A nanobody against a Spo0E family phosphatase, swap by swap

The target is an aspartyl-phosphate phosphatase of the Spo0E family from Brevibacillus laterosporus, possibly just one domain of it: MTKKVAQGDYTNKSETDKVISSLSEIELLKAFEDIQQKLVELYRLEGSFVNPAVLQLSQQLDEYIVAIQKLKAAR

The binder is a nanobody (VHH) that starts as: EVQLVESGGGLVQAGGSLGLSCSASGLIFNVLEMGWYRQAPGKQREFVARIIGDSIINYADTVKGRFTISRDNAKNTVYLQMNSLKPEDTAVYYCSSLLSPSYQYWGQGTLVTVSS

A model of the two together, with the target as the first chain:
Amino acid sequence: MTKKVAQGDYTNKSETDKVISSLSEIELLKAFEDIQQKLVELYRLEGSFVNPAVLQLSQQLDEYIVAIQKLKAAR
Amino acid sequence: EVQLVESGGGLVQAGGSLGLSCSASGLIFNVLEMGWYRQAPGKQREFVARIIGDSIINYADTVKGRFTISRDNAKNTVYLQMNSLKPEDTAVYYCSSLLSPSYQYWGQGTLVTVSS
């Protein structure tokens, strides 16, 4: 029986697109804010935004930024 | 799209004070960081001040104690209060907004001229 492999919380672009398409506007804004709070905390611990964990969260945040901007522009 | 609009630039005598503001427009209620940079003629753009989240503030050594950054999250606005101005502070001041570490936006700049 294969043991569960520990893994990071990273989401690639394709999986983030699927998550975004399933979310309401309110859920998108909350997810965006949650990721921002994680980035602020990582910055406090690391002193920069250049480490790999920050880069993965930054990529997820970018997809939410684009989605929210498109949603607001379409109104 | 995010747009940054600076205001408050102008001509001021040395020793004087000037307040800059920068309004971010768009649909992102909170940005990760807002900040100020400046560029004097013939020089590289240099960091002045930044505020990350709501409480992490950094200043360049050359302005520490004279400049104060603050932010109004409800208005997506960042301010730079500049006191005890020197001719060396003459520059175009640029607002920056960091939505994420890879998404940085710049305003058009506002000219501050400090006369002796």

The site is mostly helical, mixing greasy target residues (L29, F32, L39, V40, L61, I65, I68 and the loop residue F49) with polar ones (E33, Q36, Y43, R44, S58, D62, K72). The binder's CDR1 initially reaches target L29, Q36, F49 and I68, its CDR2 rests on Y43 and R44, and its CDR3 covers F49, S58, L61, D62 and I65. Numbering runs sequentially along each chain, without an antibody scheme.

Every structure and every effect on binding described here is computed, not measured. Each mutant carries swaps in the binder and is compared with the reference, the best design up to that point.

1. N30L/I56F/S100R is predicted to weaken binding. The model cannot place this mutant with confidence. In the reference, binder N30 bonds to target Q36 through the backbone, I56 rests on target Y43 and R44, and S100 hydrogen-bonds to target D62. The larger side chains may not fit, but none can be singled out.

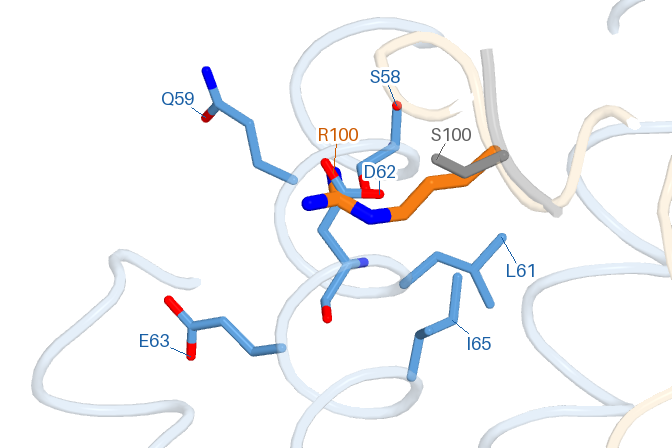
S100R, laid onto the reference pose near target L61, D62 and I65, with the old side chain gray, the new one orange and target residues blue. Dashes in these pictures mark polar contacts in a single prediction; the text follows the consensus of the predictions, so the two can differ.

2. V31I/P101L is more likely to bind, by the model, and becomes the reference. Binder L101 keeps proline's packing on target F49 and S58 and adds a backbone hydrogen bond to S58, plausibly because leucine has the amide hydrogen that proline lacks. Position 31 still only grazes target Q36, while binder N30 gains contact with target E33 and another bond to Q36. Either swap could contribute.

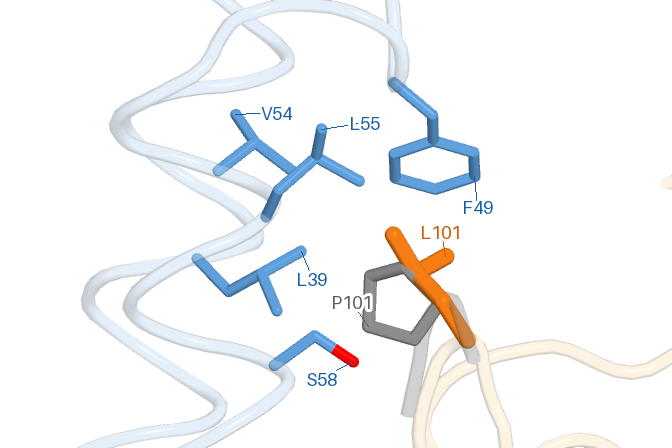
P101L with target F49, L55 and S58.

3. F29A/L32A/L101S is predicted to diminish binding sharply, and no reliable pose emerges. Binder F29 had covered target L29, F32, I65 and I68, binder L32 met target L39, and L101 met target F49. Shrinking all three probably strips away too much hydrophobic packing.

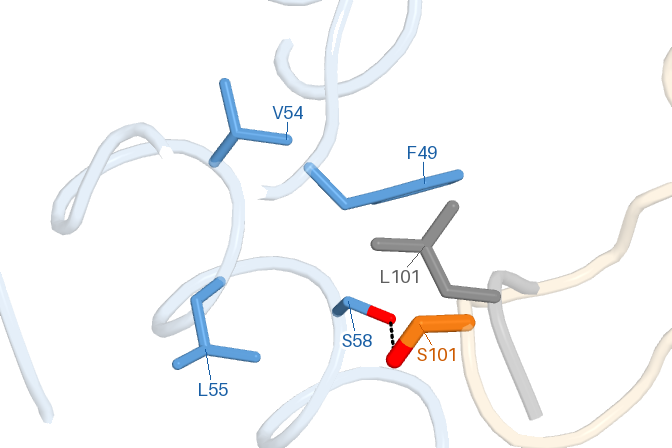
L101S beside target F49, L55 and S58.

4. I56Q/S102V is far inferior by the score, with its placement uncertain. Glutamine is a more polar partner for target Y43 and R44, and valine lacks the hydroxyl that bonded to target D62. Either could be costly.

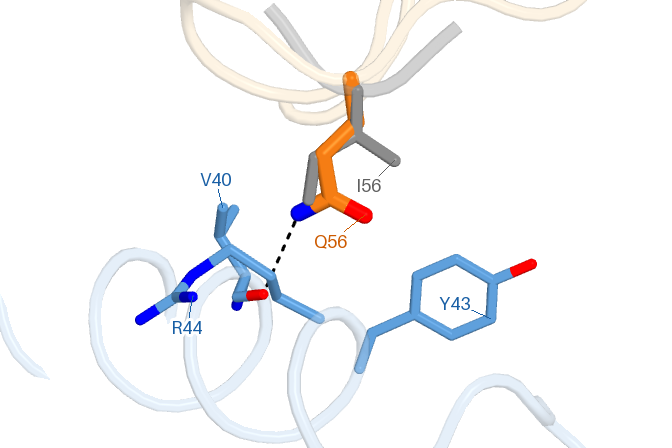
I56Q near target Y43 and R44.

5. M34R is predicted to be helpful and joins the reference. Neither side chain has a lasting contact with the target, though binder L32 now also leans on target Q36. The effect may be indirect, through the shape of CDR1.

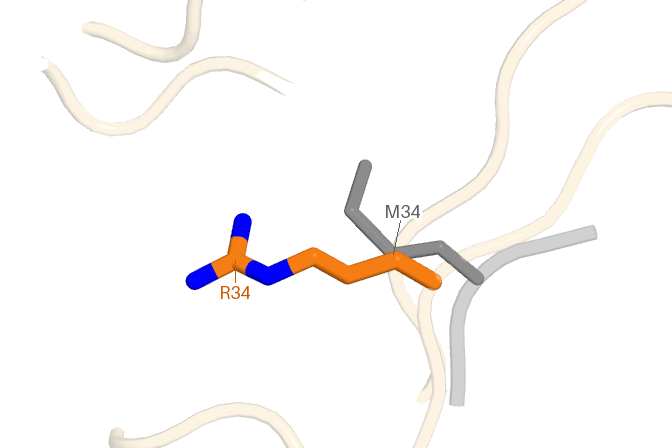
M34R, with no target residue close enough to draw.

6. L32W/I56Q/Y103V is much less likely to bind, by the model. Tryptophan extends the packing at binder position 32 from target Q36 and L39 to V40 and F49, and V103 keeps target I65. But Q56 loses target R44, and hydrogen bonds vanish from binder N30 to target Q36 and from binder N58 to target Y43. The extra bulk may disturb neighboring polar contacts.

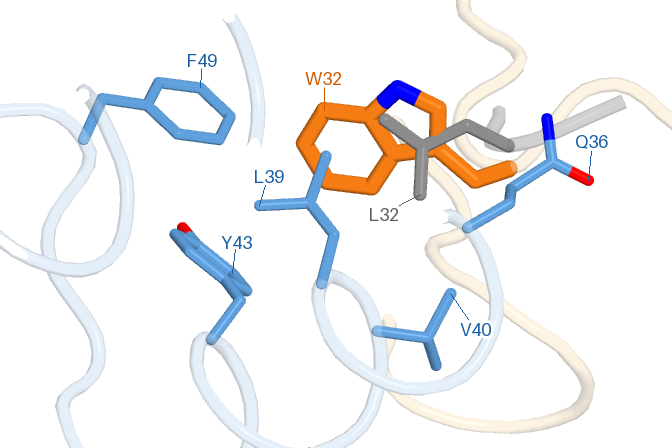
L32W among target Q36, L39, V40 and F49.

7. L32P alone is predicted to be very harmful, leaving no trustworthy pose. Leucine sat against target Q36 and L39. Proline is shorter and restricts the backbone, so it may spoil both that packing and the loop's shape.

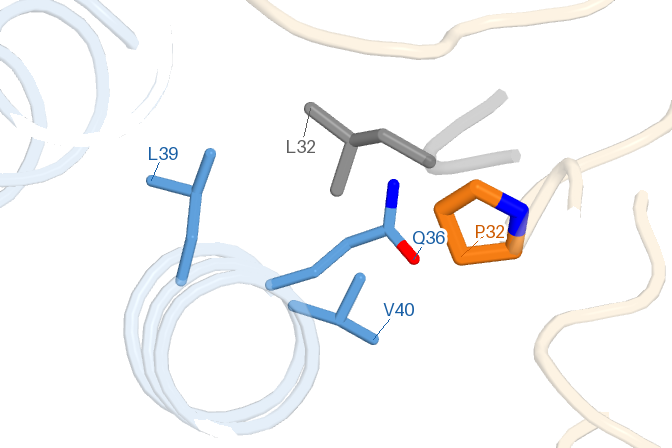
L32P facing target Q36, L39 and V40.

8. F29L/L99I/S102N is inferior by the score. Leucine at binder position 29 still meets target F32, I65 and I68. Binder I99 keeps target I65 and the backbone bond to Q36 while adding F32, and N102 still bonds to target D62. The contacts do not explain the decline.

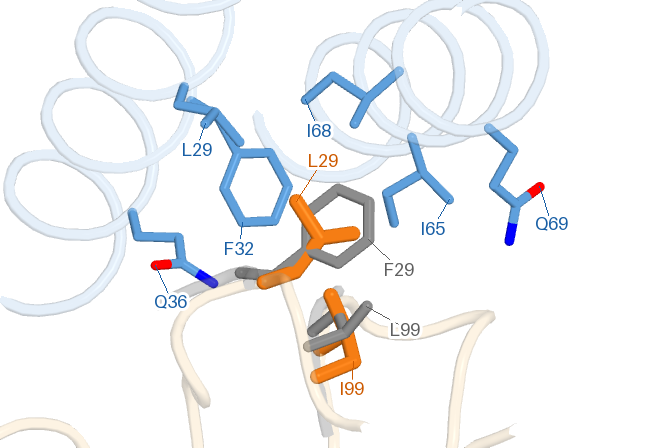
F29L and L99I with target F32, Q36, I65 and I68.

9. N30D/S55Q is predicted to weaken binding greatly. Binder Q55 gains a hydrogen bond to target R44, which serine hardly reached. D30, however, keeps only the backbone bond to target Q36 and sets a negative charge beside target E33. Repulsion and the lost bond are the likely costs.

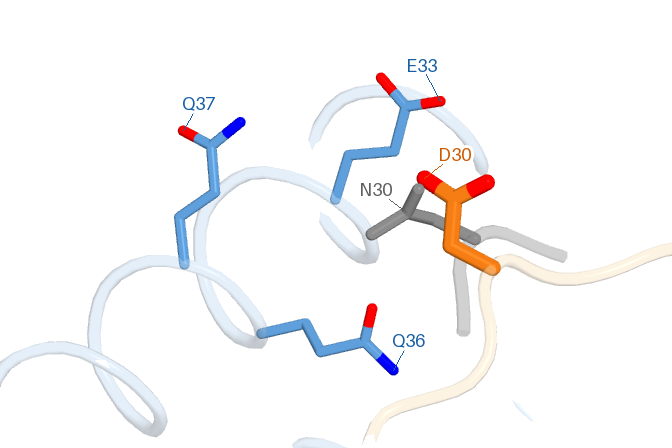
N30D next to target E33 and Q36.

10. Y103D is predicted to be harmless but no improvement, so the reference stands. Aspartate still touches target I65, despite bringing a like charge near D62, and binder F29 picks up target Q69. The aromatic ring seems dispensable here.

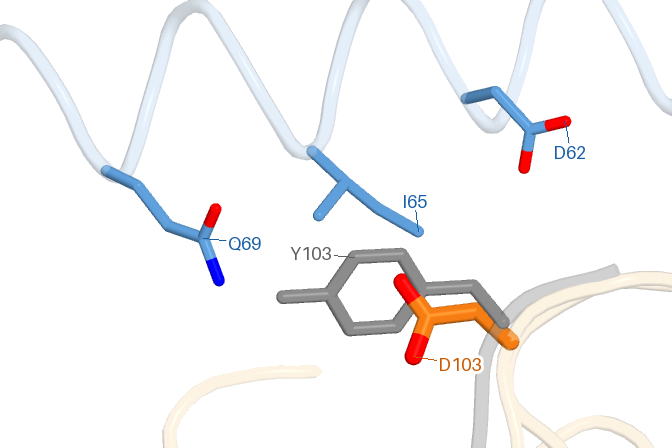
Y103D near target D62, I65 and Q69.

11. With L32G/Y103N, predicted binding is greatly diminished and the model finds no convincing arrangement. Glycine removes the side chain that met target Q36 and L39. Since position 103, next to target I65, tolerates the similarly sized aspartate, L32G is the stronger suspect.

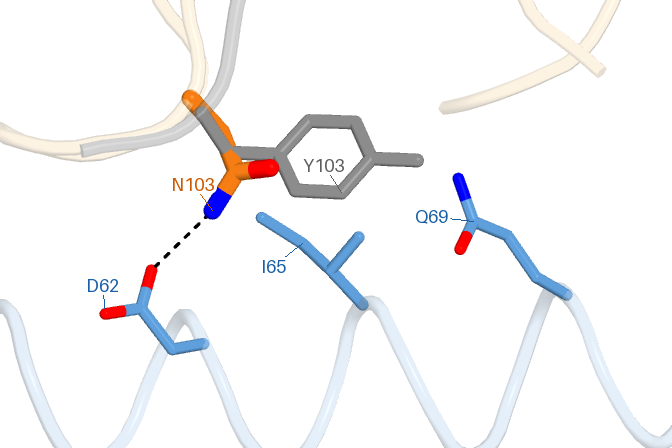
Y103N near target D62, I65 and Q69.

12. I31G/L101F/S102T is far less likely to bind, by the model. Binder F101 adds target L39 and V54 but loses the backbone bond to S58, while T102 keeps its bond to target D62. G31 remains marginal, yet binder F29 loses target I65, and N30 loses target E33 and one bond to Q36. A bulkier CDR3 or a more flexible CDR1 could be responsible.

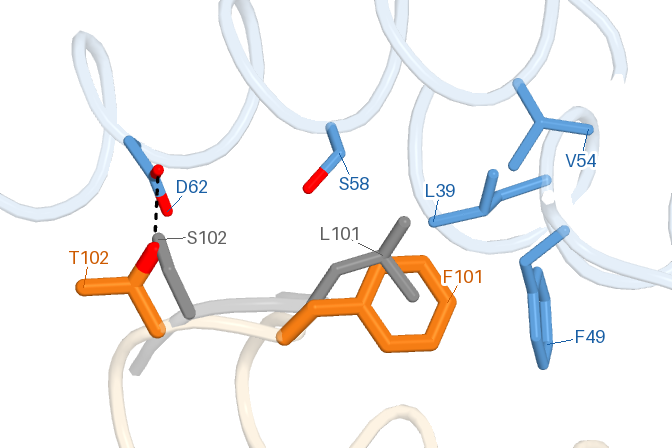
L101F and S102T with target L39, F49, V54, S58 and D62.

13. G53R/Y103R is predicted to be harmful. Binder R53 packs against target V40, which glycine only brushed, and bonds to Q36. R103 forms a salt bridge with target D62, and binder S55 gains a bond to target R44. Meanwhile, binder N30 and L99 each lose a bond to target Q36, and N30 loses E33. The new contacts apparently displace more useful ones.

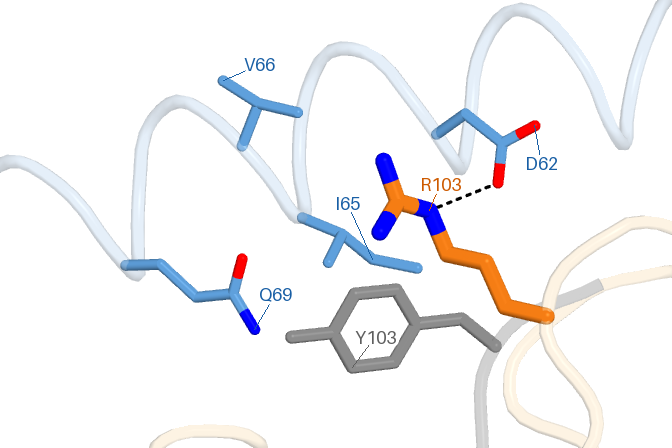
Y103R with target D62, I65 and V66.

14. F29Y/S100A is predicted to diminish binding. Binder Y29 keeps target F32 and I68 but loses I65, perhaps because its hydroxyl suits that greasy patch poorly. A100 still meets target L61 but cannot bond to D62, and binder L101's backbone bond to target S58 also goes.

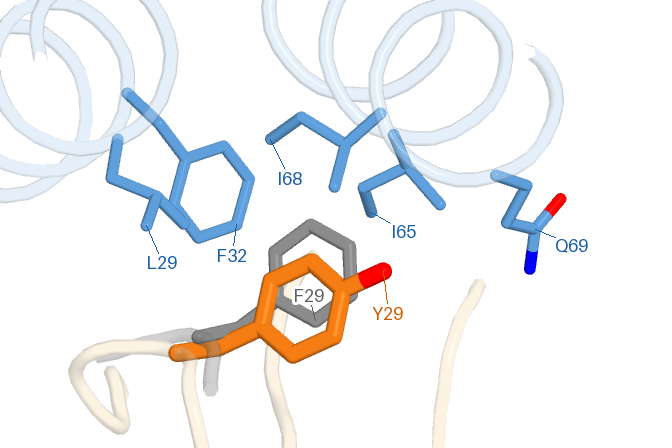
F29Y among target L29, F32, I65 and I68.

15. I31L/S100Y comes out far inferior by the score, without a dependable pose. Binder I31 had only skimmed target Q36, whereas S100 sat against target L61 and bonded to D62. Tyrosine may be too large there, as arginine may have been, though neither is tested alone.

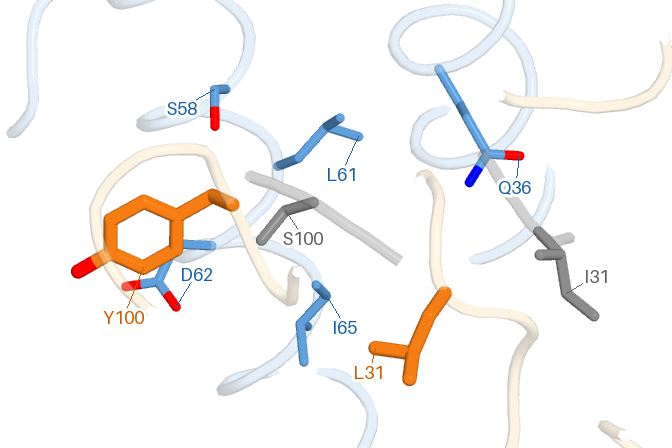
S100Y and I31L with target Q36, L61 and D62.

16. I28T/N30S/Q104G is predicted to strengthen binding and is carried forward. Binder T28 replaces packing on target K72 with a hydrogen bond, a natural match for lysine's charged tip. S30 preserves asparagine's contact with target E33 and its bonds to Q36. Position 104 stays off the interface, and binder L32 lets go of target Q36. The K72 bond is a plausible reason for the gain, but is not isolated.

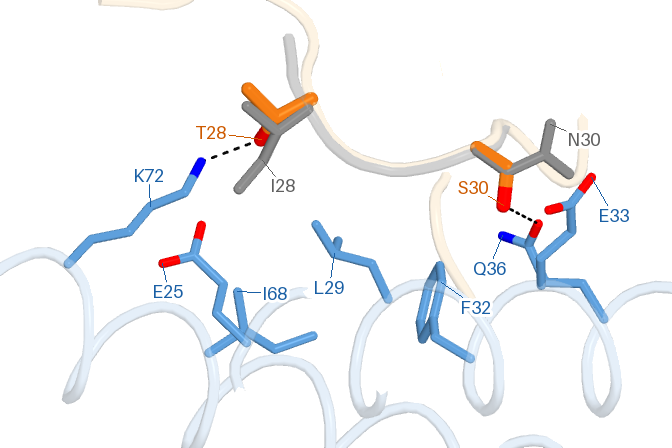
N30S and I28T with target E33, Q36 and K72.

17. L32Y/I52W is predicted to weaken binding severely. Binder Y32 leaves target L39 for Q36 and V40. W52 keeps target V40 and Y43 but loses F49, and binder N58 no longer bonds to target Y43. The two rings probably crowd a region that suits aliphatic side chains.

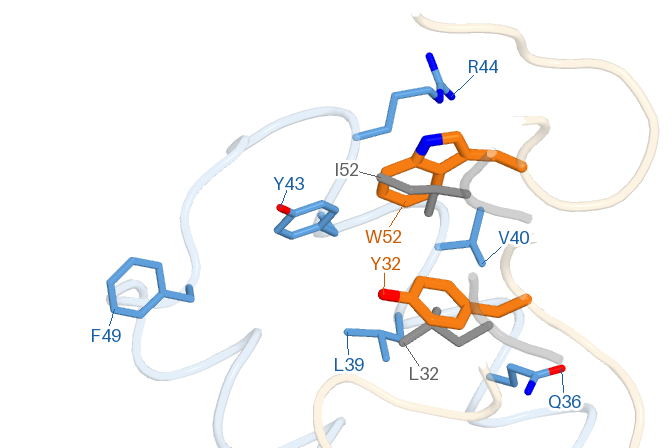
I52W and L32Y with target Q36, L39, V40, Y43 and F49.

18. I31D is less likely to bind, by the model. Both side chains only graze target Q36. Binder L32 gains target Q36 and F49, but T28 loses its bond to target K72 and S30 loses target E33. Position 31 may matter by holding CDR1 in shape.

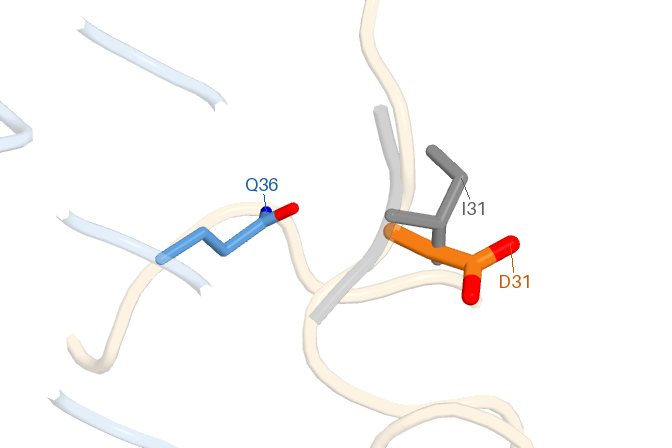
I31D beside target Q36.

19. T28W/I31V is inferior by the score. Binder W28 lies against target K72 without threonine's hydrogen bond, and V31 stays peripheral to target Q36. Binder F29 also loses target L29, and S30 loses target E33, again suggesting a shifted CDR1.

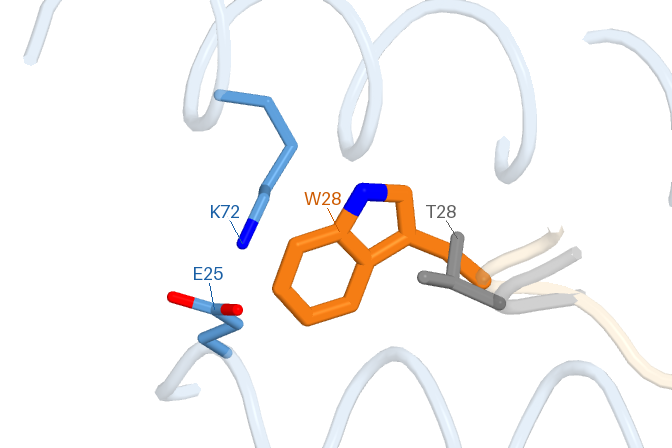
T28W near target E25 and K72.

The best design overall is mutant 16, which carries I28T/N30S/V31I/M34R/P101L/Q104G. It is far more likely to bind than the starting design, by the model, and its interface is predicted with confidence: EVQLVESGGGLVQAGGSLGLSCSASGLTFSILERGWYRQAPGKQREFVARIIGDSIINYADTVKGRFTISRDNAKNTVYLQMNSLKPEDTAVYYCSSLLSLSYGYWGQGTLVTVSS

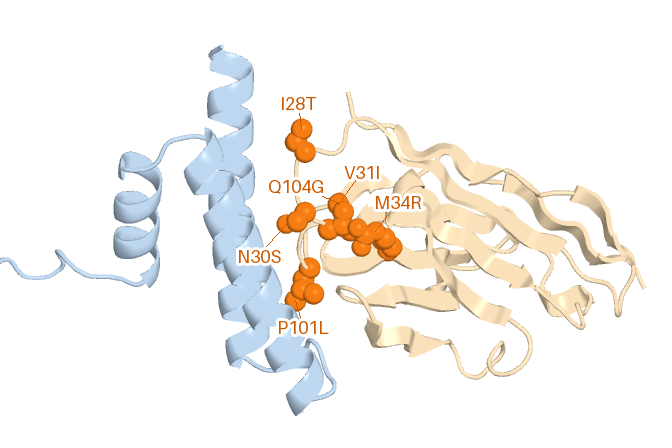
The final complex, with the target pale blue, the binder pale orange and side chains that differ from the start as orange spheres.

For this target, the predictions favor hydrophobic side chains of well-matched size. Binder F29 covers target L29, F32, I65 and I68, and binder L32 meets target L39. Binder I52 and I56 together span target V40, Y43, R44 and F49, while L99 meets target I65 and L101 meets target F49, L55 and S58. Every mutant that replaces binder L32 fares much worse in the model, although only proline is tried alone.

Around that packing, the predictions favor small, uncharged hydrogen-bonding residues: binder T28 for target K72, S30 for target Q36, N58 for target Y43, and S100 and S102 for target D62. Backbone bonds from binder positions 30 and 99 to target Q36, and from 101 to target S58, complete the network. Binder I31 and R34 seem to help indirectly, and position 103 has some latitude.

The predictions argue against acidic residues at binder positions 30 and 31, and against bulky replacements at 32, 52, 100 and 101, though most of that evidence comes from combined swaps. Added contacts, even a salt bridge, repeatedly fail to pay off when the existing hydrogen bonds to target Q36 are lost.